# Mutating a minibinder against gamma-glutamyl-gamma-aminobutyrate hydrolase

The target was gamma-glutamyl-gamma-aminobutyrate hydrolase from a Poribacteria bacterium.

Target sequence: MPIIGITSKIGITSKDRRVMTNYIDAIREFGGEPLVFASLDRYISEHREAIPEYLGRIDGLLLPGGGDIDPCLYFQKRHRMVKGVSRSRDALEIWLFQNALAADLPVFGICRGIQIMSVAMRGALHQHIPDISGIRQAPPHKIARRDASHEIEMSDGSLLHGLIGESVSSVNSSHHQAVDAVGEGLVVTARSPEDGIIEAIEHPDKLFMLGVQYHPERMLHHPELREHARKLFEAFIAAAS

Starting binder: MKRRLYVLVPAPPSDLDDEEVLSEILESFFGVDLSERPEVKYDVEVDENGHFTISPDPDNLEDFDVL

Backbone model:
């Protein structure tokens, strides 16, 4: 049974618990065992020193959704719509990703997770999609009270395209930020075709290193979207096995 | 549903009995408020580096709302 490391800050709300349940249930459904790395601001130094031990305890790393990354980490002034910053979680996830990359540990980044992967590799984010210059008739990436839905176009020869077996797929969406500059060594492997928003990134030289901007952990609950998500989690857990 | 969840928290050895940290972990991941239910049992494992793992007592899983 592969052990899957998953990050969370301490002091989460009831809503945050429900969100985390989707990731935990997905890990277990596909035969993984979750190990939660709880981040605390006052233990940032201890987190940094513990990274080799953390990686030694896990067979794969899942970087889940959550609050926005501190824009100082990609050298930008904080936009007024930035919410939910956790400095300890940002630091822990960046260090975990950089060391997982060096060790060729399987990584699956989801929503915030794709953004952490990019920032960890000196990429940058669009801090608020509605404010992107020239963006007008984009499909909604976030709507009230439920997930939006839109298509993605997947690159030929990518891990994602090979797993899904199609060039275009429907996915869910719930995000106000997106990757702008993809990080060093990472490649864009899917986009929303109507507005060009990055929907997936990969490291092409690694066994399994995939970030997606949508929410496959929630797609498992929707019959029309489930097969796409099943293929991703199944492949991630297989790579960690 | 009865299940275990392991939560790893890096803490220096001097903080291993920090009740505020433990209470936040139990509330966040196990759905327990120790101020309301001080009798609840849970396992604490401490590794050689002073990091600790908290999990519900397997004989009392019904006392928890585990993630």
């Amino acid at each position: 049974m592969p052990i899957i490391g998953i990050t969370s800050k301490i002091g989460i709300t009831s809503k945050d618990r429900r969100v985390m349940t989707n990731y935990i249930d997905a890990i277990r459904e596909f035969g993984g065992e979750p190990l939660v790395f709880a981040s605390l601001d006052r233990y940032i130094s201890e987190h940094r020193e513990a990274i080799p031990e953390y990686l030694g305890r896990i067979d794969g790393l899942l970087l889940p959704g959550g609050g926005d990354i501190d824009p100082c980490l990609y050298f930008q002034k904080r936009h007024r719509m930035v919410k939910g910053v956790s400095r300890s979680r940002d630091a822990l996830e960046i260090w975990l990703f950089q060391n997982a990359l060096a060790a060729d540990l399987p990584v699956f980044g989801i929503c915030r997770g794709i953004q952490i992967m990019s920032v960890a590799m000196r990429g940058a984010l669009h801090q608020h999609i509605p404010d992107i210059s020239g963006i007008r008739q984009a499909p909604p990436h976030k709507i009230a009270r439920r997930d939006a839905s839109h298509e993605i176009e997947m690159s030929d020869g990518s891990l994602l395209h090979g797993l899904i077996g199609e060039s275009v797929s429907s996915v869910n969406s719930s995000h106000h930020q997106a990757v702008d500059a993809v990080g060093e060594g990472l490649v864009v492997t899917a986009r929303s075709p109507e507005d060009g928003i990055i929907e997936a990134i990969e490291h092409p030289d690694k066994l399994f290193m995939l970030g997606v901007q949508y929410h496959p952990e929630r797609m498992l609950h929707h019959p029309e979207l489930r097969e796409h998500a099943r293929k991703l989690f199944e492949a991630f857990i297989a790579a960690a096995s | 549903m009865k299940r275990r969840l392991y939560v790893l928290v890096p803490a220096p050895p001097s903080d291993l009995d920090d009740e505020e940290v433990l209470s936040e972990i139990l509330e966040s991941f196990f759905g327990v408020d120790l101020s309301e239910r001080p009798e609840v049992k849970y396992d604490v494992e401490v590794d050689e580096n002073g990091h600790f793992t908290i999990s519900p007592d397997p004989d009392n899983l019904e006392d928890f709302d585990v993630l």

All structures and effects on binding were computational predictions, not measurements.

## The terminal loops and the loop beside target Y43

The starting binder served as the reference, the design to beat. The first variant, R3→N, replaced a loop arginine that formed a salt bridge with target D25 and lay against the like-charged target R28. The predicted call was no difference, so the reference stood. N3 found no stable partner; perhaps losing an attraction and a repulsion together evened out.

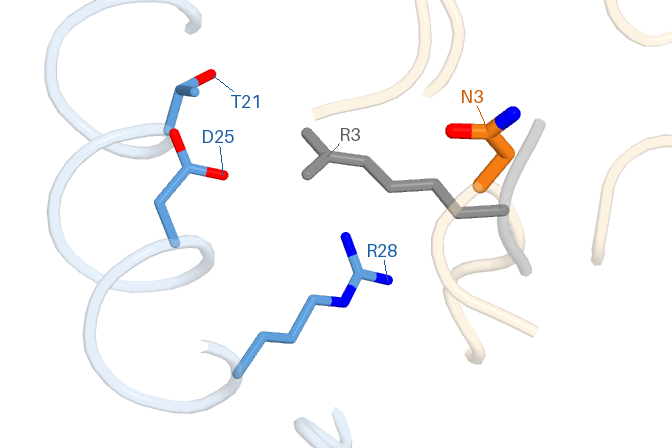
R3→N, with the old side chain in gray, the new one in orange, and target T21, D25 and R28 in blue. The close-ups each come from a single predicted structure, whose polar contacts are dashed; the discussion ignores those that don't recur across predictions.

L5→F/L67→I altered both terminal loops. Binder L5 had rested on target P34 and V36, while L67 touched target R17 and M20 and made a backbone hydrogen bond with R28. Once both mutations were in the sequence, predicted affinity was far lower, and they were dropped. The variant could not be placed reliably on the target. Either new shape may have fitted poorly, but neither was tested alone.

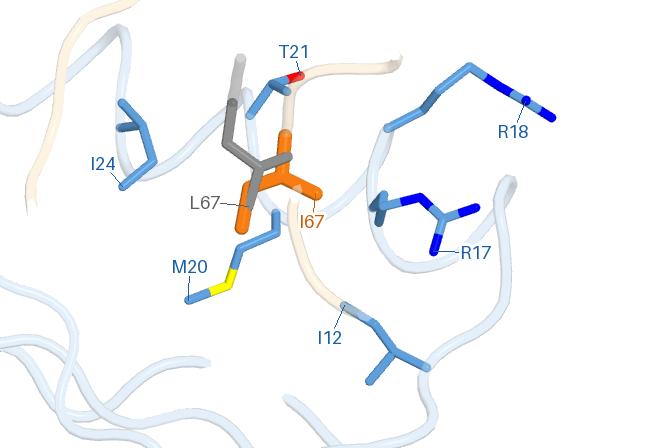
L67→I beside target I12, R17, M20, T21 and I24.

Y6→R changed a loop residue that paired backbone to backbone with target V36. The mutation left computed affinity about the same and was not kept. R6 preserved the pairing and added a salt bridge with target E33. Lost packing of binder R3 on target R28 and binder I25 on target I10 may have offset that gain.

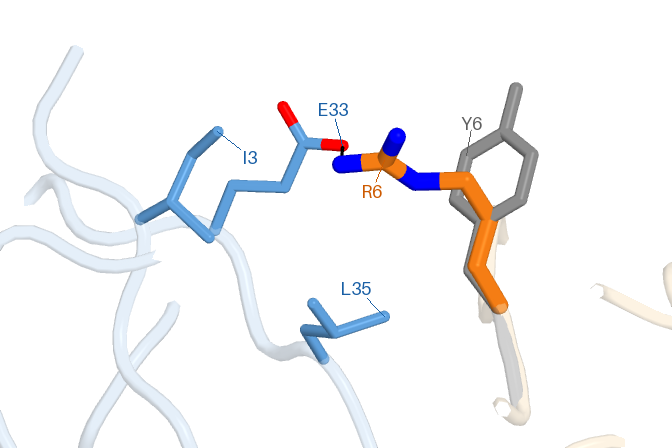
Y6→R near target I3, E33 and L35.

R4→K exchanged basic residues at a loop position joined to target R28 by a backbone hydrogen bond. The modelled call was a tie, and R4 stayed. Although binder I25 left target I10, K4 retained the bond, which presumably did not require an arginine side chain.

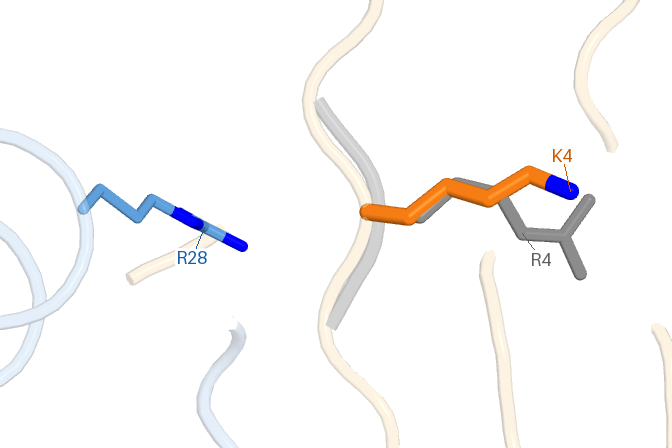
R4→K with target R28.

R4→A/I25→T shortened that same side chain and changed a second-helix residue lying against target I10. With these mutations in place, expected affinity was essentially unchanged, as was the reference. A4 still bonded to target R28, but T25 only grazed target I10. Binder R3 lost its salt bridge with target D25, and binder D65 its backbone hydrogen bond with target R17, suggesting that these contacts were dispensable here.

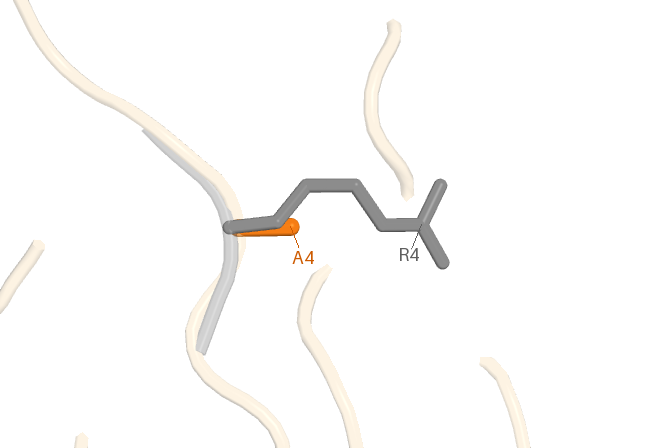
R4→A, with no target residue near enough to be drawn.

P12→R replaced a loop proline in contact with target Y43 and E46. The mutation spared predicted affinity without improving it and was set aside. R12 made no lasting contact, so the proline's packing probably contributed little.

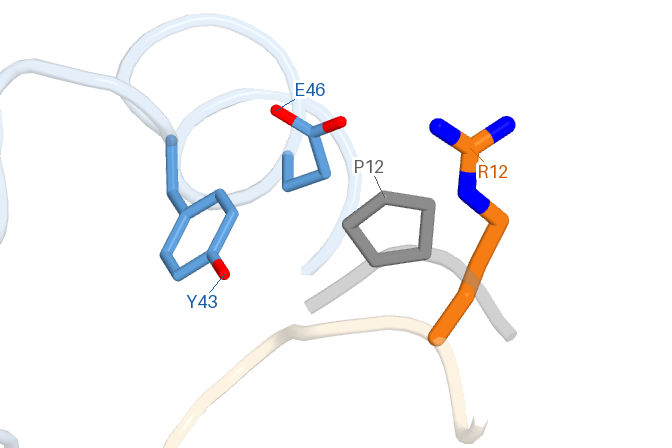
P12→R beside target Y43 and E46.

## The strands, the second helix and the N-terminal loop

H51→N changed a third-strand histidine that leaned on target A50 and E53 and hydrogen-bonded to E53. The computed call was better, and this variant became the reference. N51 only brushed target A50, E53 and Y54. Binder T53 gained a hydrogen bond to target R57, while target Y43 lost its packing with binder A11 and its hydrogen bond with binder D15. The smaller side chain may have let the strand settle, though the contacts did not clearly explain the gain.

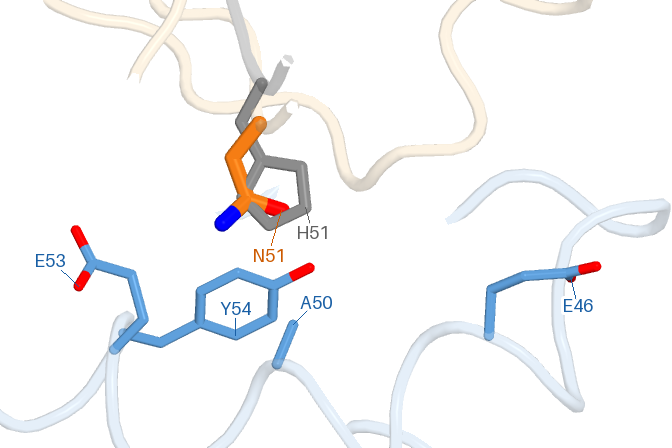
H51→N among target E46, A50, E53 and Y54.

E24→L put a hydrophobic residue in the second helix, where glutamate had touched target I10. Once leucine was present, modelled affinity was much lower, and E24 was retained. No dependable bound arrangement emerged. Despite its nonpolar neighbor, the position may have needed its negative charge, possibly because target R42 lay nearby.

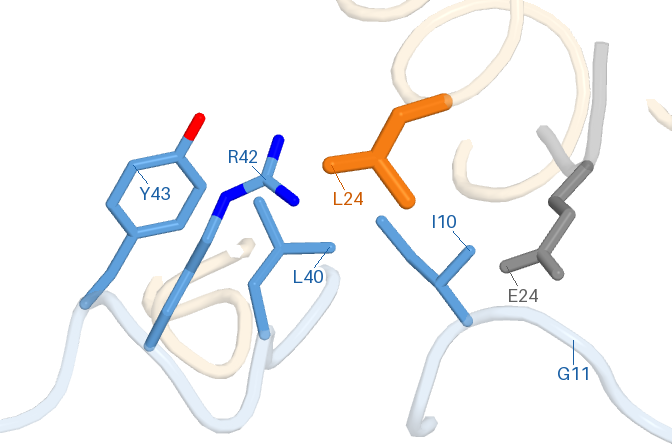
E24→L overlaid on the reference pose, with target I10, G11, L40, R42 and Y43.

V7→E/V21→A replaced two binder valines, V7 in the first strand against target V36 and V21 in the second helix against target L40. The mutations severely compromised predicted affinity and were discarded. The binding geometry became uncertain. A charge against V36 or reduced packing on L40 could each have been responsible.

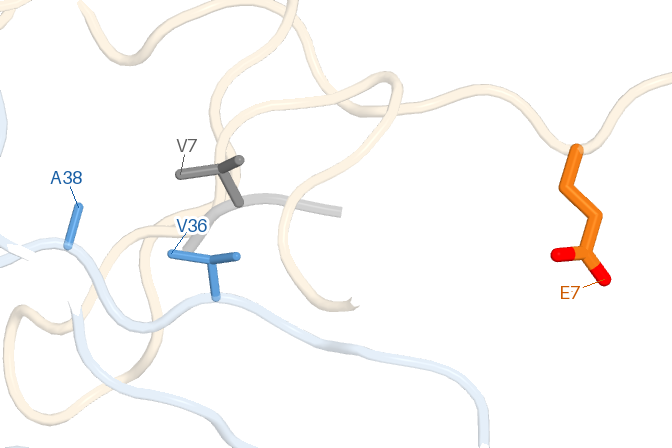
V7→E superimposed on the reference pose, with target V36 and A38.

E24→Y substituted an aromatic ring for the glutamate beside target I10. The predicted call was far worse, leaving the reference in place. The complex again could not be modelled with confidence. Like leucine, tyrosine removed the negative charge, and its bulk may have added crowding.

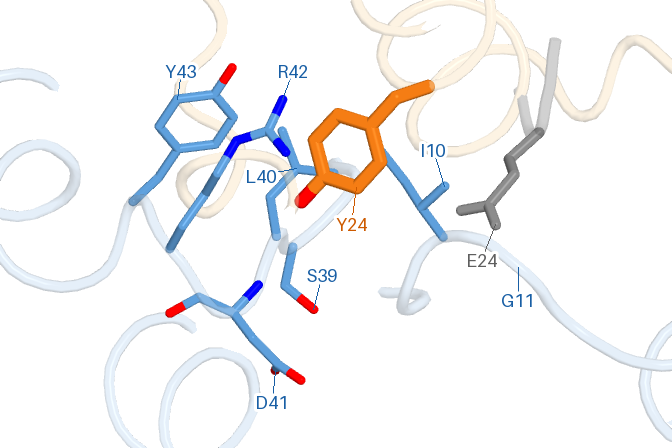
E24→Y laid onto the reference pose, with target I10, G11 and S39 through Y43.

R4→L returned to the loop residue with a backbone hydrogen bond to target R28. With leucine there, computed affinity was lower, and the mutation was rejected. That bond survived, but binder T53 lost its hydrogen bond to target R57 as binder N51 gained one to target E53. Since lysine and alanine had been tolerated earlier, an exposed, larger hydrophobic group seemed a likelier cause than lost charge.

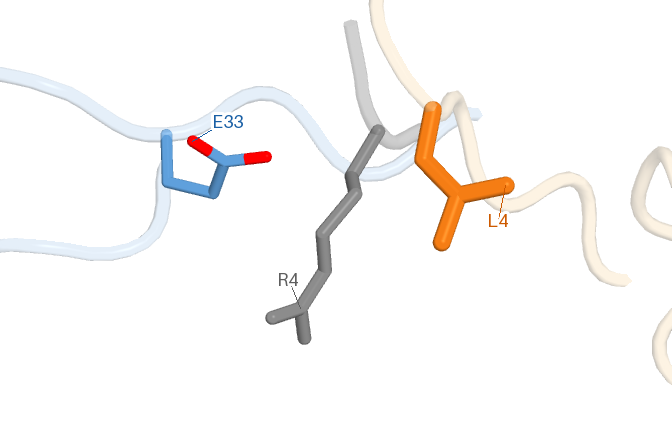
R4→L near target E33.

N51→K lengthened the third-strand residue that lightly touched target A50, E53 and Y54. The mutation sharply reduced expected affinity, so N51 remained. No reliable placement was found, despite the nearby acidic E53. Considered alongside histidine, lysine suggested that this site preferred a compact, neutral side chain.

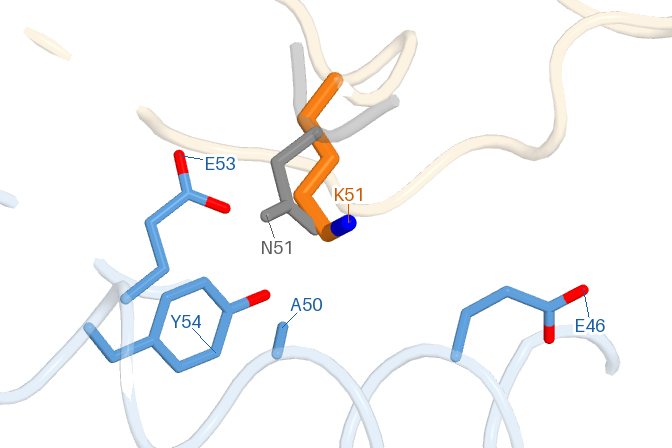
N51→K with target E46, A50, E53 and Y54.

E24→R reversed the charge of the helix residue resting on target I10. The modelled call was worse, and the variant was dropped. R24 merely skimmed target I10, G11 and L40. Binder A11 and D15 regained contacts with target Y43 and binder F29 met target A38, but binder S28 lost its packing on target I12 and binder D65 its backbone bond with target R17. Loss of the acid was again a plausible cause, with polar arginine less disruptive than leucine or tyrosine.

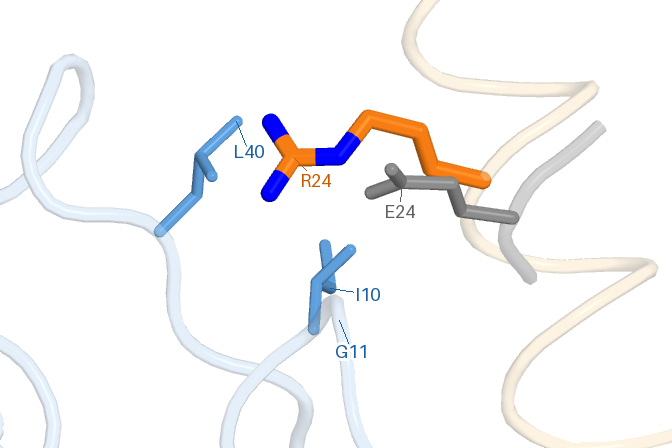
E24→R beside target I10, G11 and L40.

## The pocket around target Y54 and the interface edges

P10→F replaced a loop proline that sat against target H47 and Y54. Once phenylalanine was in the sequence, predicted affinity was far higher, and the variant became the reference. F10 kept both partners and reached target F37, I51 and L92. It also paired backbone to backbone with target A38 and made a backbone hydrogen bond with H47. The ring probably filled a hydrophobic pocket, while removing proline supplied a backbone NH able to donate a hydrogen bond.

The surroundings shifted too. Binder A11 settled on target L40 and Y43, and binder D15 formed a salt bridge with target R42. Binder L8 and T53 let go of target R57, and binder E24 left target I10.

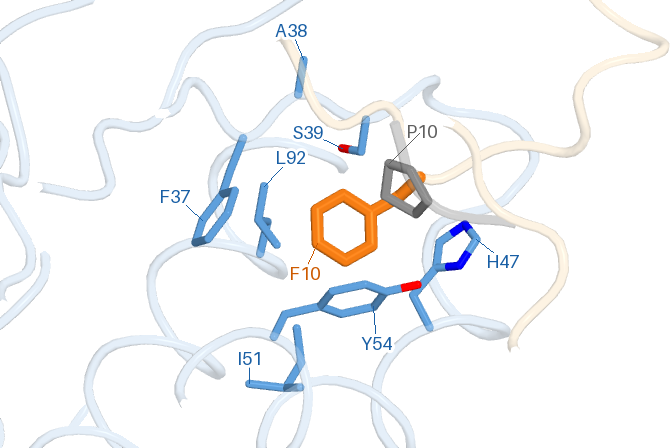
P10→F among target F37, A38, S39, H47, I51, Y54 and L92.

D65→E extended a C-terminal loop aspartate that held target R17 through a salt bridge and a backbone hydrogen bond. The mutation compromised computed affinity and was not adopted. E65 kept only the backbone bond; the extra methylene probably carried its charge out of position.

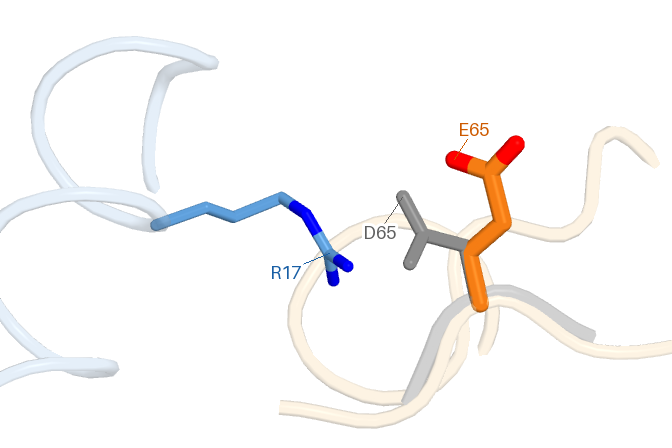
D65→E with target R17.

P12→K changed the loop proline, which by then touched only target Y43. The predicted call was no difference, so proline stayed. K12 retained that packing and formed a salt bridge with target E46. Other contacts were traded, perhaps to no net effect: binder F10 gained a backbone bond with target L40, for example, while binder S28 lost one with target R17.

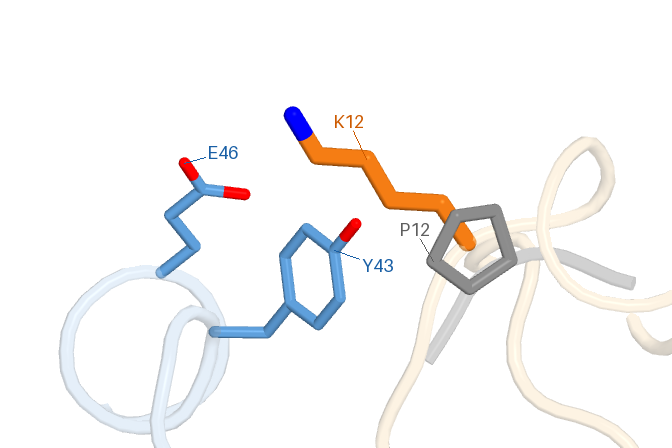
P12→K beside target Y43 and E46.

E24→D/P58→E shortened the helix glutamate, now against target G11, and replaced a loop proline with no persistent target contact. With both mutations present, modelled affinity was higher, and the pair was carried forward. D24 still touched target G11 and E58 found no steady partner, so the contacts did not explain the gain, and neither mutation could be credited alone.

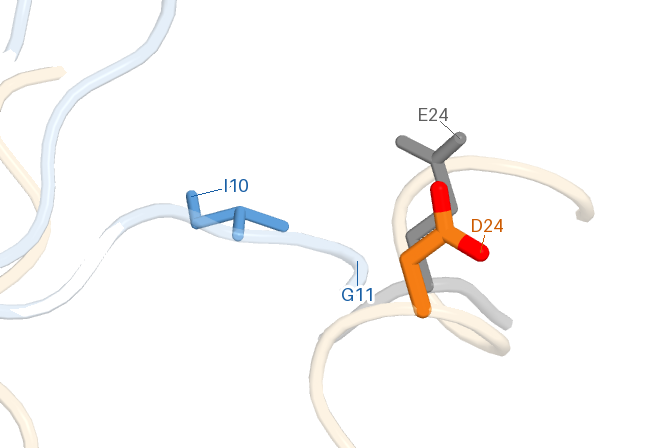
E24→D next to target I10 and G11.

## The interface as a whole

The best design carried P10→F/E24→D/H51→N/P58→E and was predicted to bind far better than the starting binder, with a confidently modelled interface.

Final binder: MKRRLYVLVFAPPSDLDDEEVLSDILESFFGVDLSERPEVKYDVEVDENGNFTISPDEDNLEDFDVL

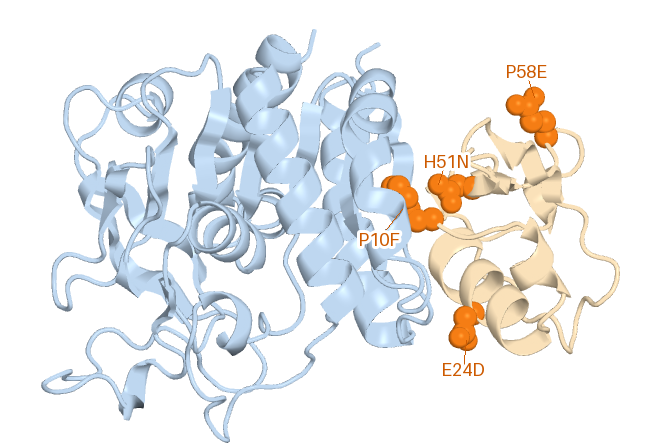
The final complex, with the target in pale blue, the binder in pale orange and the mutated side chains as orange spheres.

The predictions favored a hydrophobic core with backbone pairing. Binder Y6, L8 and F10 hydrogen-bonded along target V36 and A38, flanked by nonpolar L5, V7 and F29, while the F10 ring filled the pocket beside target Y54. Around this core, they favored a small neutral amide at binder position 51, an acid at 24, and aspartate at 65 to meet target R17.

Binder positions 3, 6 and 12 tolerated the substitutions tried, but new salt bridges at 6 and 12 brought no predicted gain. The predictions argued against leucine at 4, lysine at 51, glutamate at 65 and removal of the acid at 24. They also disfavored disturbing L5 with L67, or V7 with V21, although those residues were changed only in pairs.